The surface covered by this antibody Fv lay on a DUF6894 domain-containing protein from Bradyrhizobium. It comprised one side of a helix, several hydrophobic strand residues and two largely polar loops. Every structure and binding outcome described here came from computational prediction rather than measurement.

Target sequence: MATRYYFDIRNGEELYADRQGIELRDEETAAHEAMQSLLSMANDNPPLDKHNSLAFEVRTDQGPLFQVSLNRGITRR

Starting design: VH: EVQLVESGGGLVQPGGSLRLSCAASGFRIFFAGMNWVRQAPGKGLEWVSWITAFNGETYYADSVKGRFTISRDNAKNSLSLQMNSLRDEDTAVYYCAKDPYSEIYRAMAVWGQGTTVTVSS VL: DIQMTQSPSSVSASVGDRVTITCRASQGISNPLAWYQQKPGKAPKFLIYAASRLASGVPSRFSGSGSGTDFTLTISSLQPEDFATYYCLQSYSNLLTFGGGTKVEIK

Co-folded model of the target and the binder:
């Protein structure tokens, strides 16, 4: 059975709510789609000078489920 | 691989209607801003319409507002442009184009090959 | 409405030449300015975004600069595959507008 998942975008302290959502087969599919979207955003070279994190806060009509996040950094040795 | 394939172009009389489709593969259309852009014969590029990722808010160039409707079907992974009250000046190649996932850089990163609309008596 | 004035409308050049194309916005825009290359019968190709950032796979001979109202695309050493028409695009407003185009032709 398909479930409607909402993909709120967290950019630092800003949250951009997804009010429409999309029906997906299961939670694993929702996590996969969120991660693919984050990886594509990273390939578009998001600014690193303000925040090194970007996340989807994924929820359903039953409430919050999980967060998928991407953090980038350079560690010198 | 991300691909966009337009269809539905053809010959139509002034005042007529036509519906263009854009089939997307390699990504889910829900997660991307999508555009229609047209190019009249021998002319430059003209942005026509935009539908946002996620919430699907729509925007139109003044030249088509009220006559054209952009929409998407997330289940079929397709974009559409319903064109009503067509005029001679709507004759063009119509491209669909995908924004990058980043809203900061709204640029048409991936384009289809286009479909031709001819409005002629 | 933000109008983009692109110049020159055409330029004749030889392989190896440095070519400069400009776009001027009718009002100040930050840096949501993109550049596209289009060859006859083909869809536009994404070159530059955010005024100065190269899209993936674009040769380093292409560069962009500018902010506010004046923006420039430069091809440092023109190659045979660079003969095409180039367009700028502003995305500062929700009503996107292209420049009129610049045709780069072989001399």
């Amino acid at each position: 059975m398909a479930t409607r998942y909402y993909f709120d975008i967290r950019n630092g302290e800003e949250l951009y709510a997804d009010r429409q959502g999309i029906e997906l087969r299961d939670e694993e599919t929702a996590a996969h789609e969120a991660m693919q979207s984050l990886l594509s955003m990273a390939n578009d070279n998001p600014p690193l000078d303000k925040h090194n994190s970007l996340a989807f806060e994924v929820r359903t009509d039953q409430g919050p489920l999980f967060q998928v996040s991407l953090n980038r950094g350079i560690t010198r040795r | 691989e991300v691909q966009l394939v337009e269809s539905g172009g053809g010959l139509v009389q002034p005042g007529g209607s036509l519906r263009l489709s854009c089939a997307a593969s390699g990504f889910r259309i829900f997660f991307a801003g999508m555009n229609w852009v047209r190019q009249a014969p021998g002319k430059g590029l003209e942005w026509v319409s935009w539908i946002t990722a996620f919430n699907g808010e729509t925007y139109y160039a003044d030249s088509v507002k009220g006559r054209f409707t952009i929409s998407r079907d997330n289940a079929k992974n397709s974009l559409s442009l319903q064109m009503n009250s067509l005029r001679d000046e709507d004759t063009a190649v119509y491209y669909c184009a995908k924004d990058p996932y980043s809203e900061i850089y709204r640029a048409m990163a991936v384009w289809g090959q286009g479909t031709t609309v001819t409005v002629s008596s | 409405d933000i109008q983009m004035t692109q110049s020159p409308s055409s330029v004749s050049a030889s392989v190896g030449d440095r070519v400069t194309i400009t776009c001027r916005a009718s009002q100040g825009i930050s840096n949501p300015l993109a550049w596209y290359q289009q060859k006859p019968g083909k869809a536009p190709k994404f070159l530059i975004y955010a005024a100065s950032r190269l899209a993936s796979g674009v040769p380093s001979r292409f560069s962009g600069s500018g902010s506010g109202t004046d923006f420039t695309l430069t091809i440092s050493s023109l190659q045979p595959e660079d003969f095409a028409t180039y367009y700028c695009l502003q995305s500062y407003s929700n009503l996107l507008t292209f420049g009129g185009g610049t045709k780069v032709e072989i001399k």

Numbering runs sequentially along each chain, and binder residues are marked VH or VL. At the start, CDR-H1 lay against target Phe7, Ile22, Glu33 and Ser37, CDR-H2 met the strands and the loop around target Arg19, and CDR-H3 covered the helix from target Ser40 to Asp44. Each trial was compared with the reference, meaning the best design up to that point.

Trial 1, VH Pro100Met in CDR-H3, ranked better and became the reference. Proline had only grazed target Asp44, whereas methionine rested against it, probably because the longer, flexible side chain could reach the end of the helix.

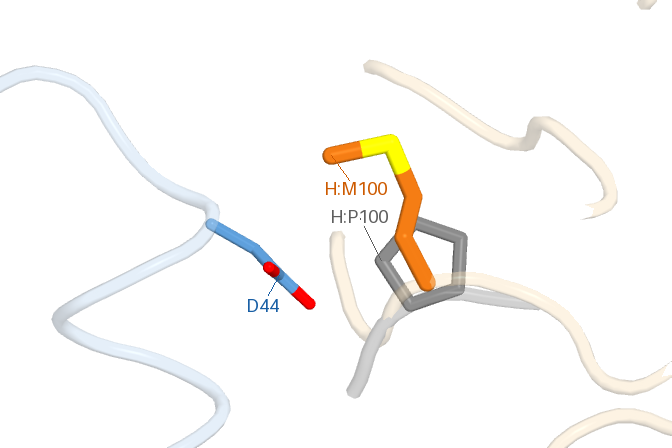
VH Pro100Met beside target Asp44, with the old side chain in gray, the new one in orange and the target in blue. The close-ups each come from a single predicted structure, whose polar contacts are dashed; only those that persist from model to model count as bonds in the text.

Trial 2, VH Met100Ile, ranked about level, so methionine stayed. Isoleucine also lay against target Asp44, suggesting that either aliphatic side chain could fill the space. Elsewhere, VH Arg28 gained contact with target Leu24, while VH Phe31 lost contact with target Phe56.

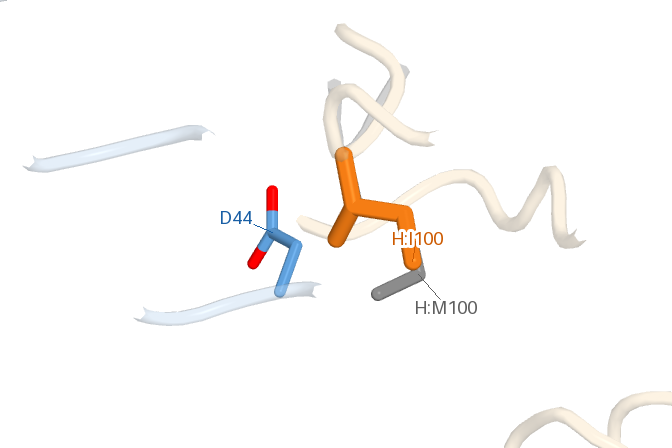
VH Met100Ile beside target Asp44.

In trial 3, VH Phe31Val in CDR-H1 was predicted to impair binding severely. The phenyl ring had touched target Phe7 and Phe56 on the strands and Glu33 and Ser37 on the helix. With valine, which was probably too short to span them, the Fv could not be placed reliably.

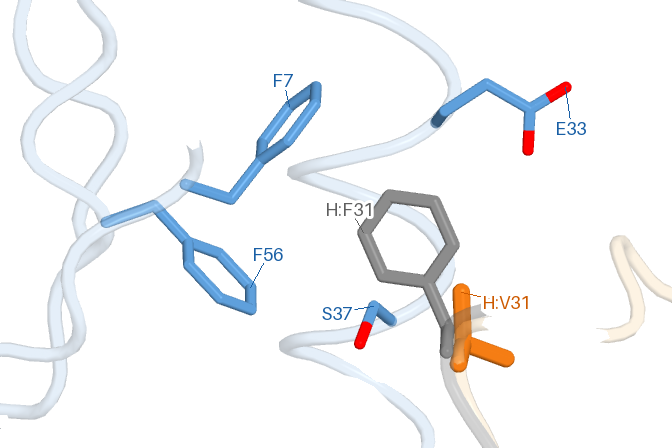
VH Phe31Val laid onto the earlier design's pose, with target Phe7, Glu33, Ser37 and Phe56.

Trial 4, VH Phe54Ile in CDR-H2, was expected to help and was carried forward. Phenylalanine had contacted target Phe7, Ile9, Met41 and Phe56. Isoleucine settled against target Ile9 and Asp18, and neighboring VH Asn55 gained a hydrogen bond to target Tyr16. The smaller hydrophobic side chain may have let CDR-H2 fit the target loop more closely.

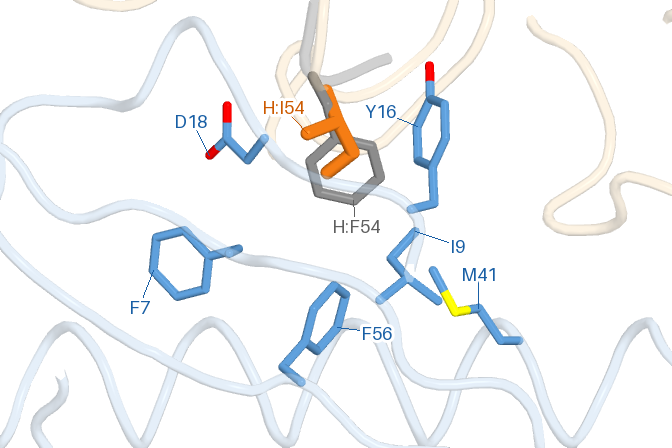
VH Phe54Ile among target Phe7, Ile9, Tyr16, Asp18, Met41 and Phe56.

Trial 5, VH Phe31Tyr, ranked far worse, and no dependable binding geometry emerged. Tyrosine added only a hydroxyl, but near target Phe7 and Phe56 that group may have lacked either room or a hydrogen-bonding partner.

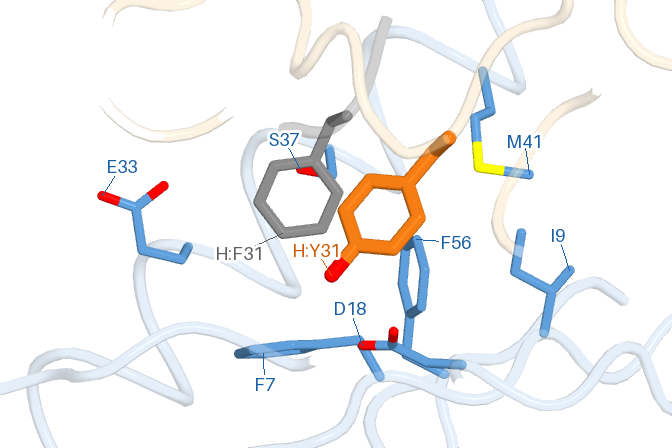
VH Phe31Tyr with target residues including Phe7, Glu33, Ser37 and Phe56.

In trial 6, VH Ser102Gly in CDR-H3 was predicted to destabilize the complex greatly. Serine had formed a hydrogen bond with target Asn45, while glycine made no consistent contact. Losing that bond, perhaps along with a loosening of the loop, was the likely cost.

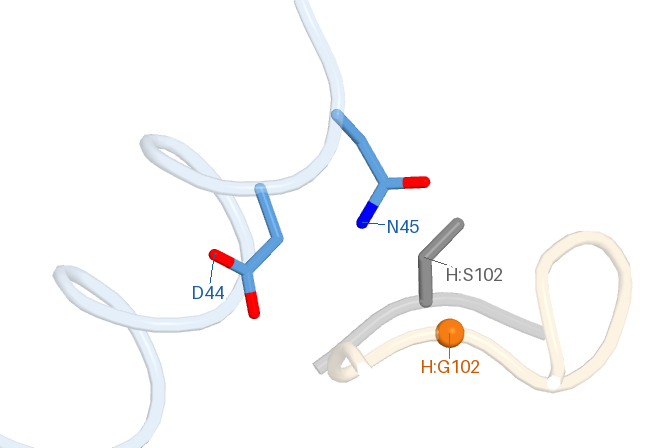
VH Ser102Gly near target Asp44 and Asn45.

Trial 7, VH Phe31Ser, was far inferior by the score. Serine retained the contact with target Ser37 but lost target Phe7, Glu33 and Phe56. Adjacent VH Phe30 traded target Gly21 for Phe7, which apparently could not compensate for the missing ring.

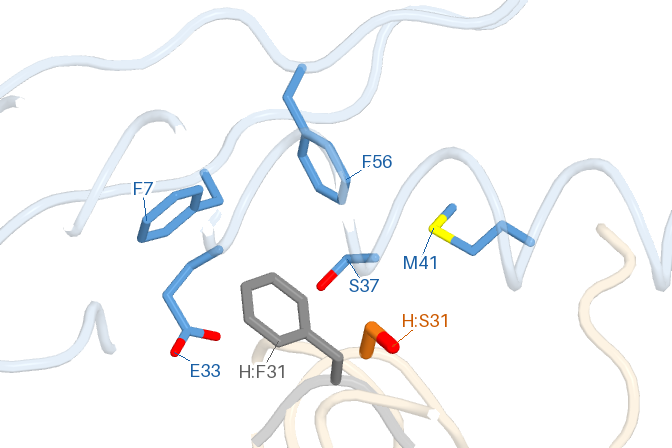
VH Phe31Ser with target Phe7, Glu33, Ser37, Met41 and Phe56.

Trial 8 paired VH Phe31Thr with VH Glu57Trp and was expected to hurt badly. The mutations removed both the ring between helix and strands and a CDR-H2 salt bridge to target Arg19. The modelled complex was too uncertain to interpret, and the two effects could not be separated.

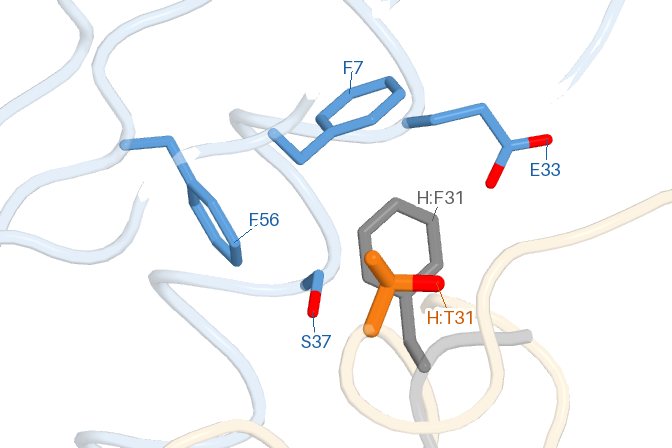
VH Phe31Thr with target Phe7, Glu33, Ser37 and Phe56.

Trial 9 combined VH Thr52Val and VH Met100Phe and ranked much worse. Neither residue at VH position 52, in CDR-H2, consistently touched the target, and phenylalanine met target Asp44 as methionine had. However, VH Asn55 lost its hydrogen bonds to target Tyr16 and the Ala17 backbone, and contact with target Phe56 passed from VH Phe31 to VH Ile54. Either mutation could have shifted the loops.

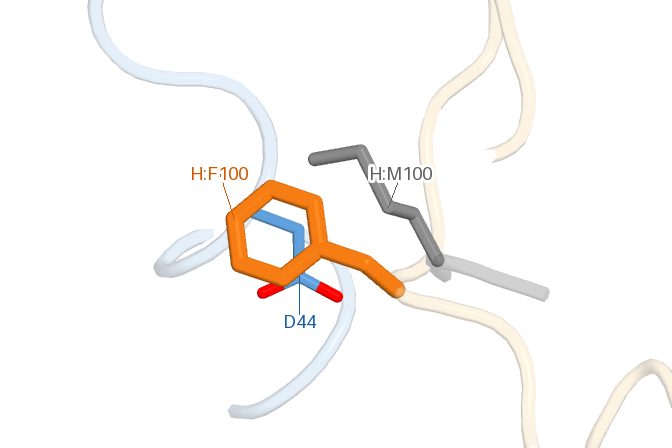
VH Met100Phe beside target Asp44.

In trial 10, VH Phe30Ser with VH Ser102Ala was predicted to impair binding sharply. The first removed a CDR-H1 ring that lay over target Gly21 and Ile22, and the second removed the hydroxyl from the hydrogen-bonding partner of target Asn45. No trustworthy placement remained, and either loss might have been responsible.

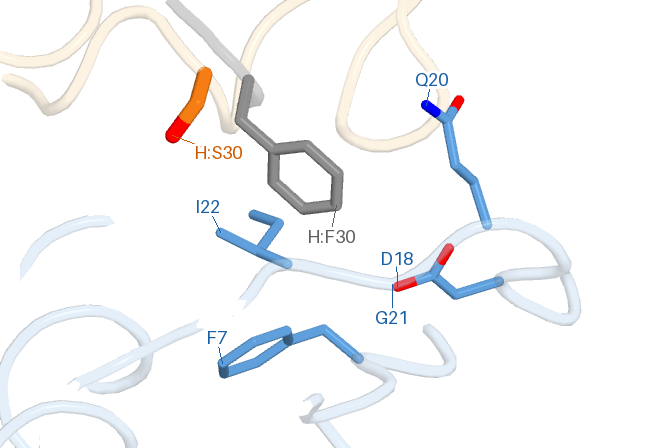
VH Phe30Ser with target Phe7, Asp18, Gln20, Gly21 and Ile22.

Trial 11, VH Phe30Met, ranked far worse and left the Fv's position uncertain. Methionine was still hydrophobic, so shape probably mattered: a flat ring could cover the exposed backbone at target Gly21, beside Ile22, better than a flexible chain.

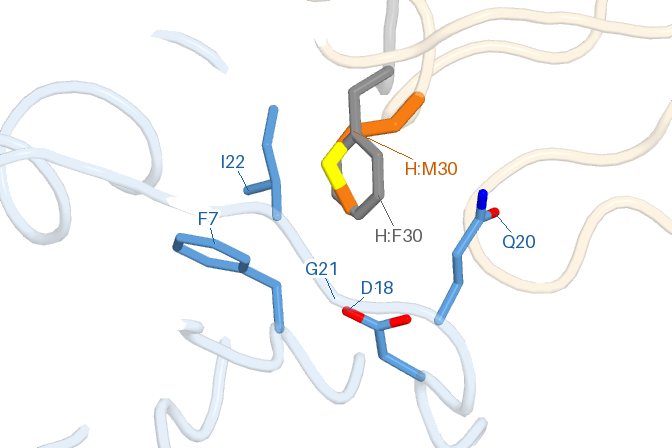
VH Phe30Met with target Phe7, Asp18, Gln20, Gly21 and Ile22.

Trial 12, VH Arg28Ser together with VH Phe30Met, was greatly inferior by the score and gave no convincing complex. The arginine, in CDR-H1, had formed a salt bridge with target Glu33. Because VH Phe30Met alone had already ranked so poorly, the value of that bridge remained unclear.

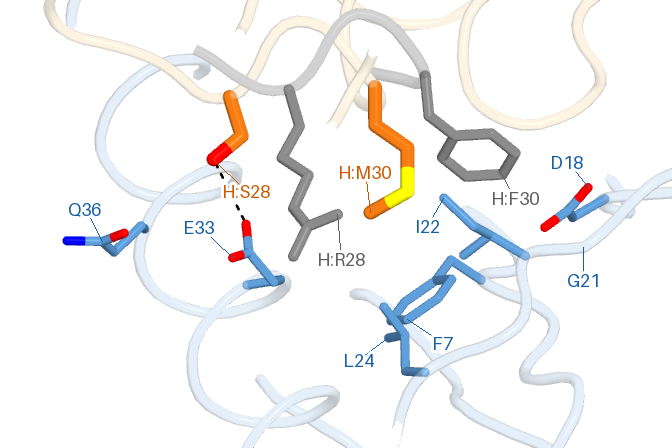
VH Arg28Ser and Phe30Met with target residues including Gly21, Ile22, Leu24 and Glu33.

In trial 13, VH Ile104Val in CDR-H3 left predicted binding essentially unchanged and was not kept. Neither side chain made lasting contact with the target, which probably explained the tolerance.

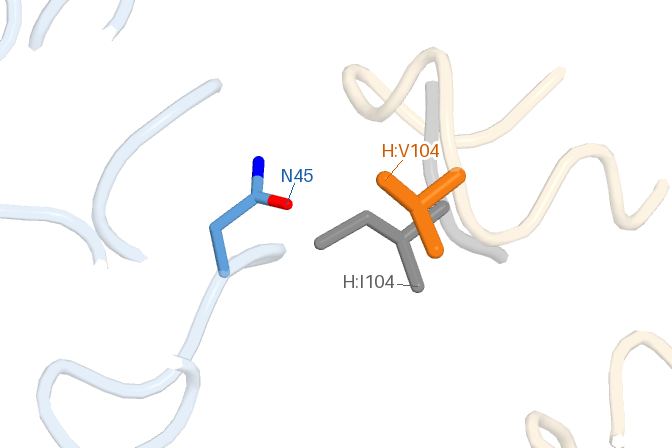
VH Ile104Val with target Asn45.

Trial 14 joined VH Phe31Tyr to VH Asn55Pro and was predicted to destabilize the complex severely. The asparagine had hydrogen-bonded to target Tyr16 and the backbone of Ala17 and Arg19, a role proline was ill suited to fill. No reliable arrangement was found, but the tyrosine alone had done the same, leaving proline's share unknown.

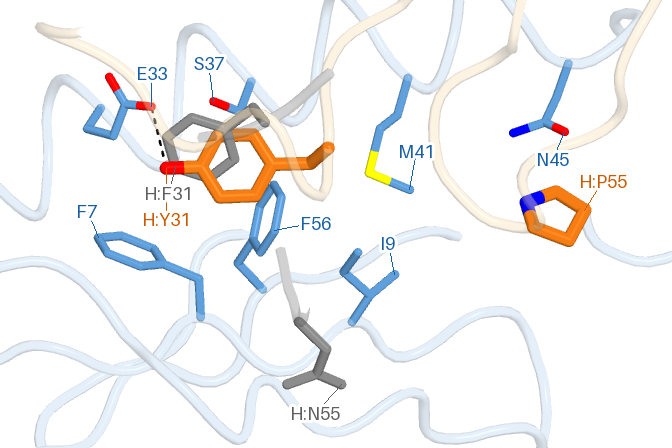
VH Phe31Tyr and Asn55Pro with target residues including Phe7, Ile9, Ser37 and Phe56.

Trial 15, VH Phe31Leu, was expected to hurt greatly, and the Fv's placement was again doubtful. Even a sizeable aliphatic group seemed unable to replace the planar ring against target Phe7 and Phe56.

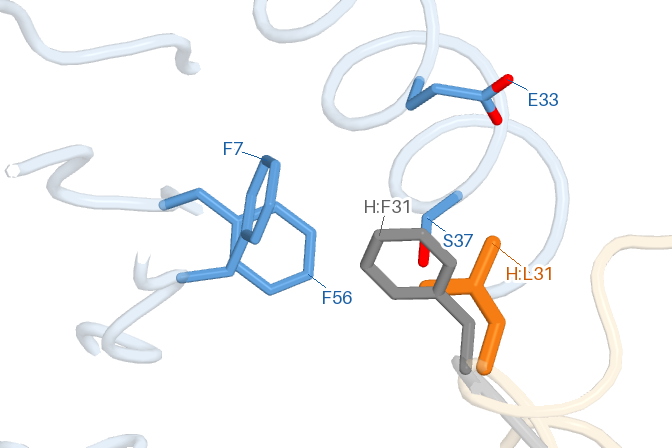
VH Phe31Leu laid onto the earlier design's pose, with target Phe7, Glu33, Ser37 and Phe56.

Trial 16 combined VH Glu57Asp with VH Ala109Asp, ranked far better and became the reference. VH Asp57 kept the salt bridge to target Arg19 with a shorter, possibly better fitting side chain. In CDR-H3, VH Ala109 had made no regular contact, whereas aspartate sat near the like charge of target Asp44, normally an unfavorable arrangement. The contacts did not explain so large a gain, and neither mutation was tested alone.

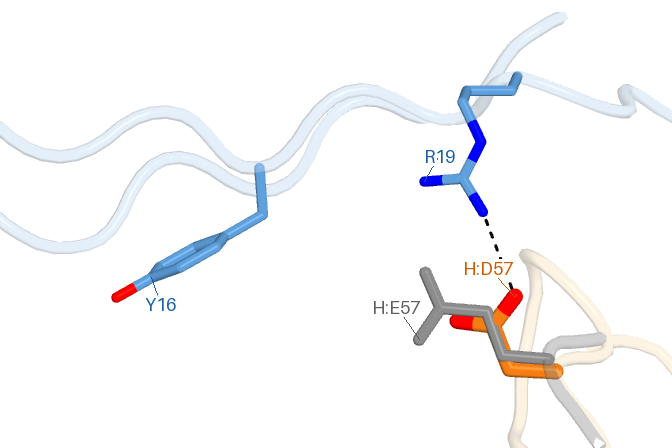
VH Glu57Asp with target Tyr16 and Arg19.

The best design overall carried VH Phe54Ile, Glu57Asp, Pro100Met and Ala109Asp. It ranked far better than the start, and its interface was predicted with confidence.

Final design: VH: EVQLVESGGGLVQPGGSLRLSCAASGFRIFFAGMNWVRQAPGKGLEWVSWITAINGDTYYADSVKGRFTISRDNAKNSLSLQMNSLRDEDTAVYYCAKDMYSEIYRAMDVWGQGTTVTVSS VL: DIQMTQSPSSVSASVGDRVTITCRASQGISNPLAWYQQKPGKAPKFLIYAASRLASGVPSRFSGSGSGTDFTLTISSLQPEDFATYYCLQSYSNLLTFGGGTKVEIK

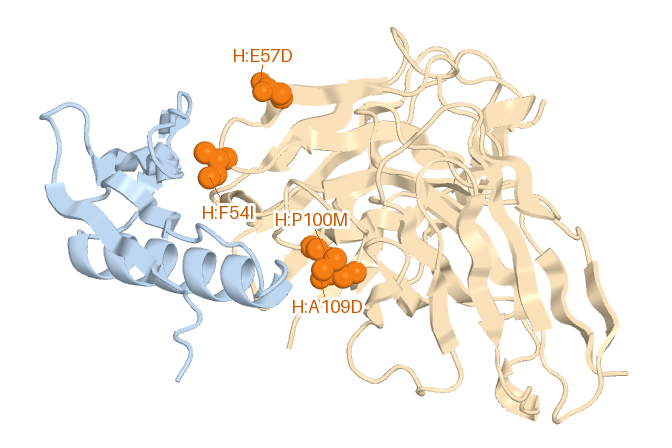
The whole final complex, with the target in pale blue, the binder in pale orange and the side chains that differ from the start as orange spheres.

Against this target, the predictions favored two phenylalanines in CDR-H1: VH Phe31 between the helix and target Phe7 and Phe56, and VH Phe30 over target Gly21 and Ile22. They preferred isoleucine to phenylalanine at VH position 54, near target Ile9. In CDR-H3 they favored methionine or isoleucine at VH position 100, against target Asp44, and VH Ser102 as a hydrogen-bonding partner for target Asn45. Aspartates at VH positions 57 and 109 were favored as a pair, with the former facing target Arg19.

The best model also retained the VH Arg28 salt bridge, the VH Asn55 bonds to the target backbone and VH Tyr101 against the helix, although their individual importance was not established. The clearest things to avoid, by these predictions, were smaller, aliphatic or hydroxyl-bearing replacements for VH Phe31, methionine in place of VH Phe30, and glycine in place of VH Ser102.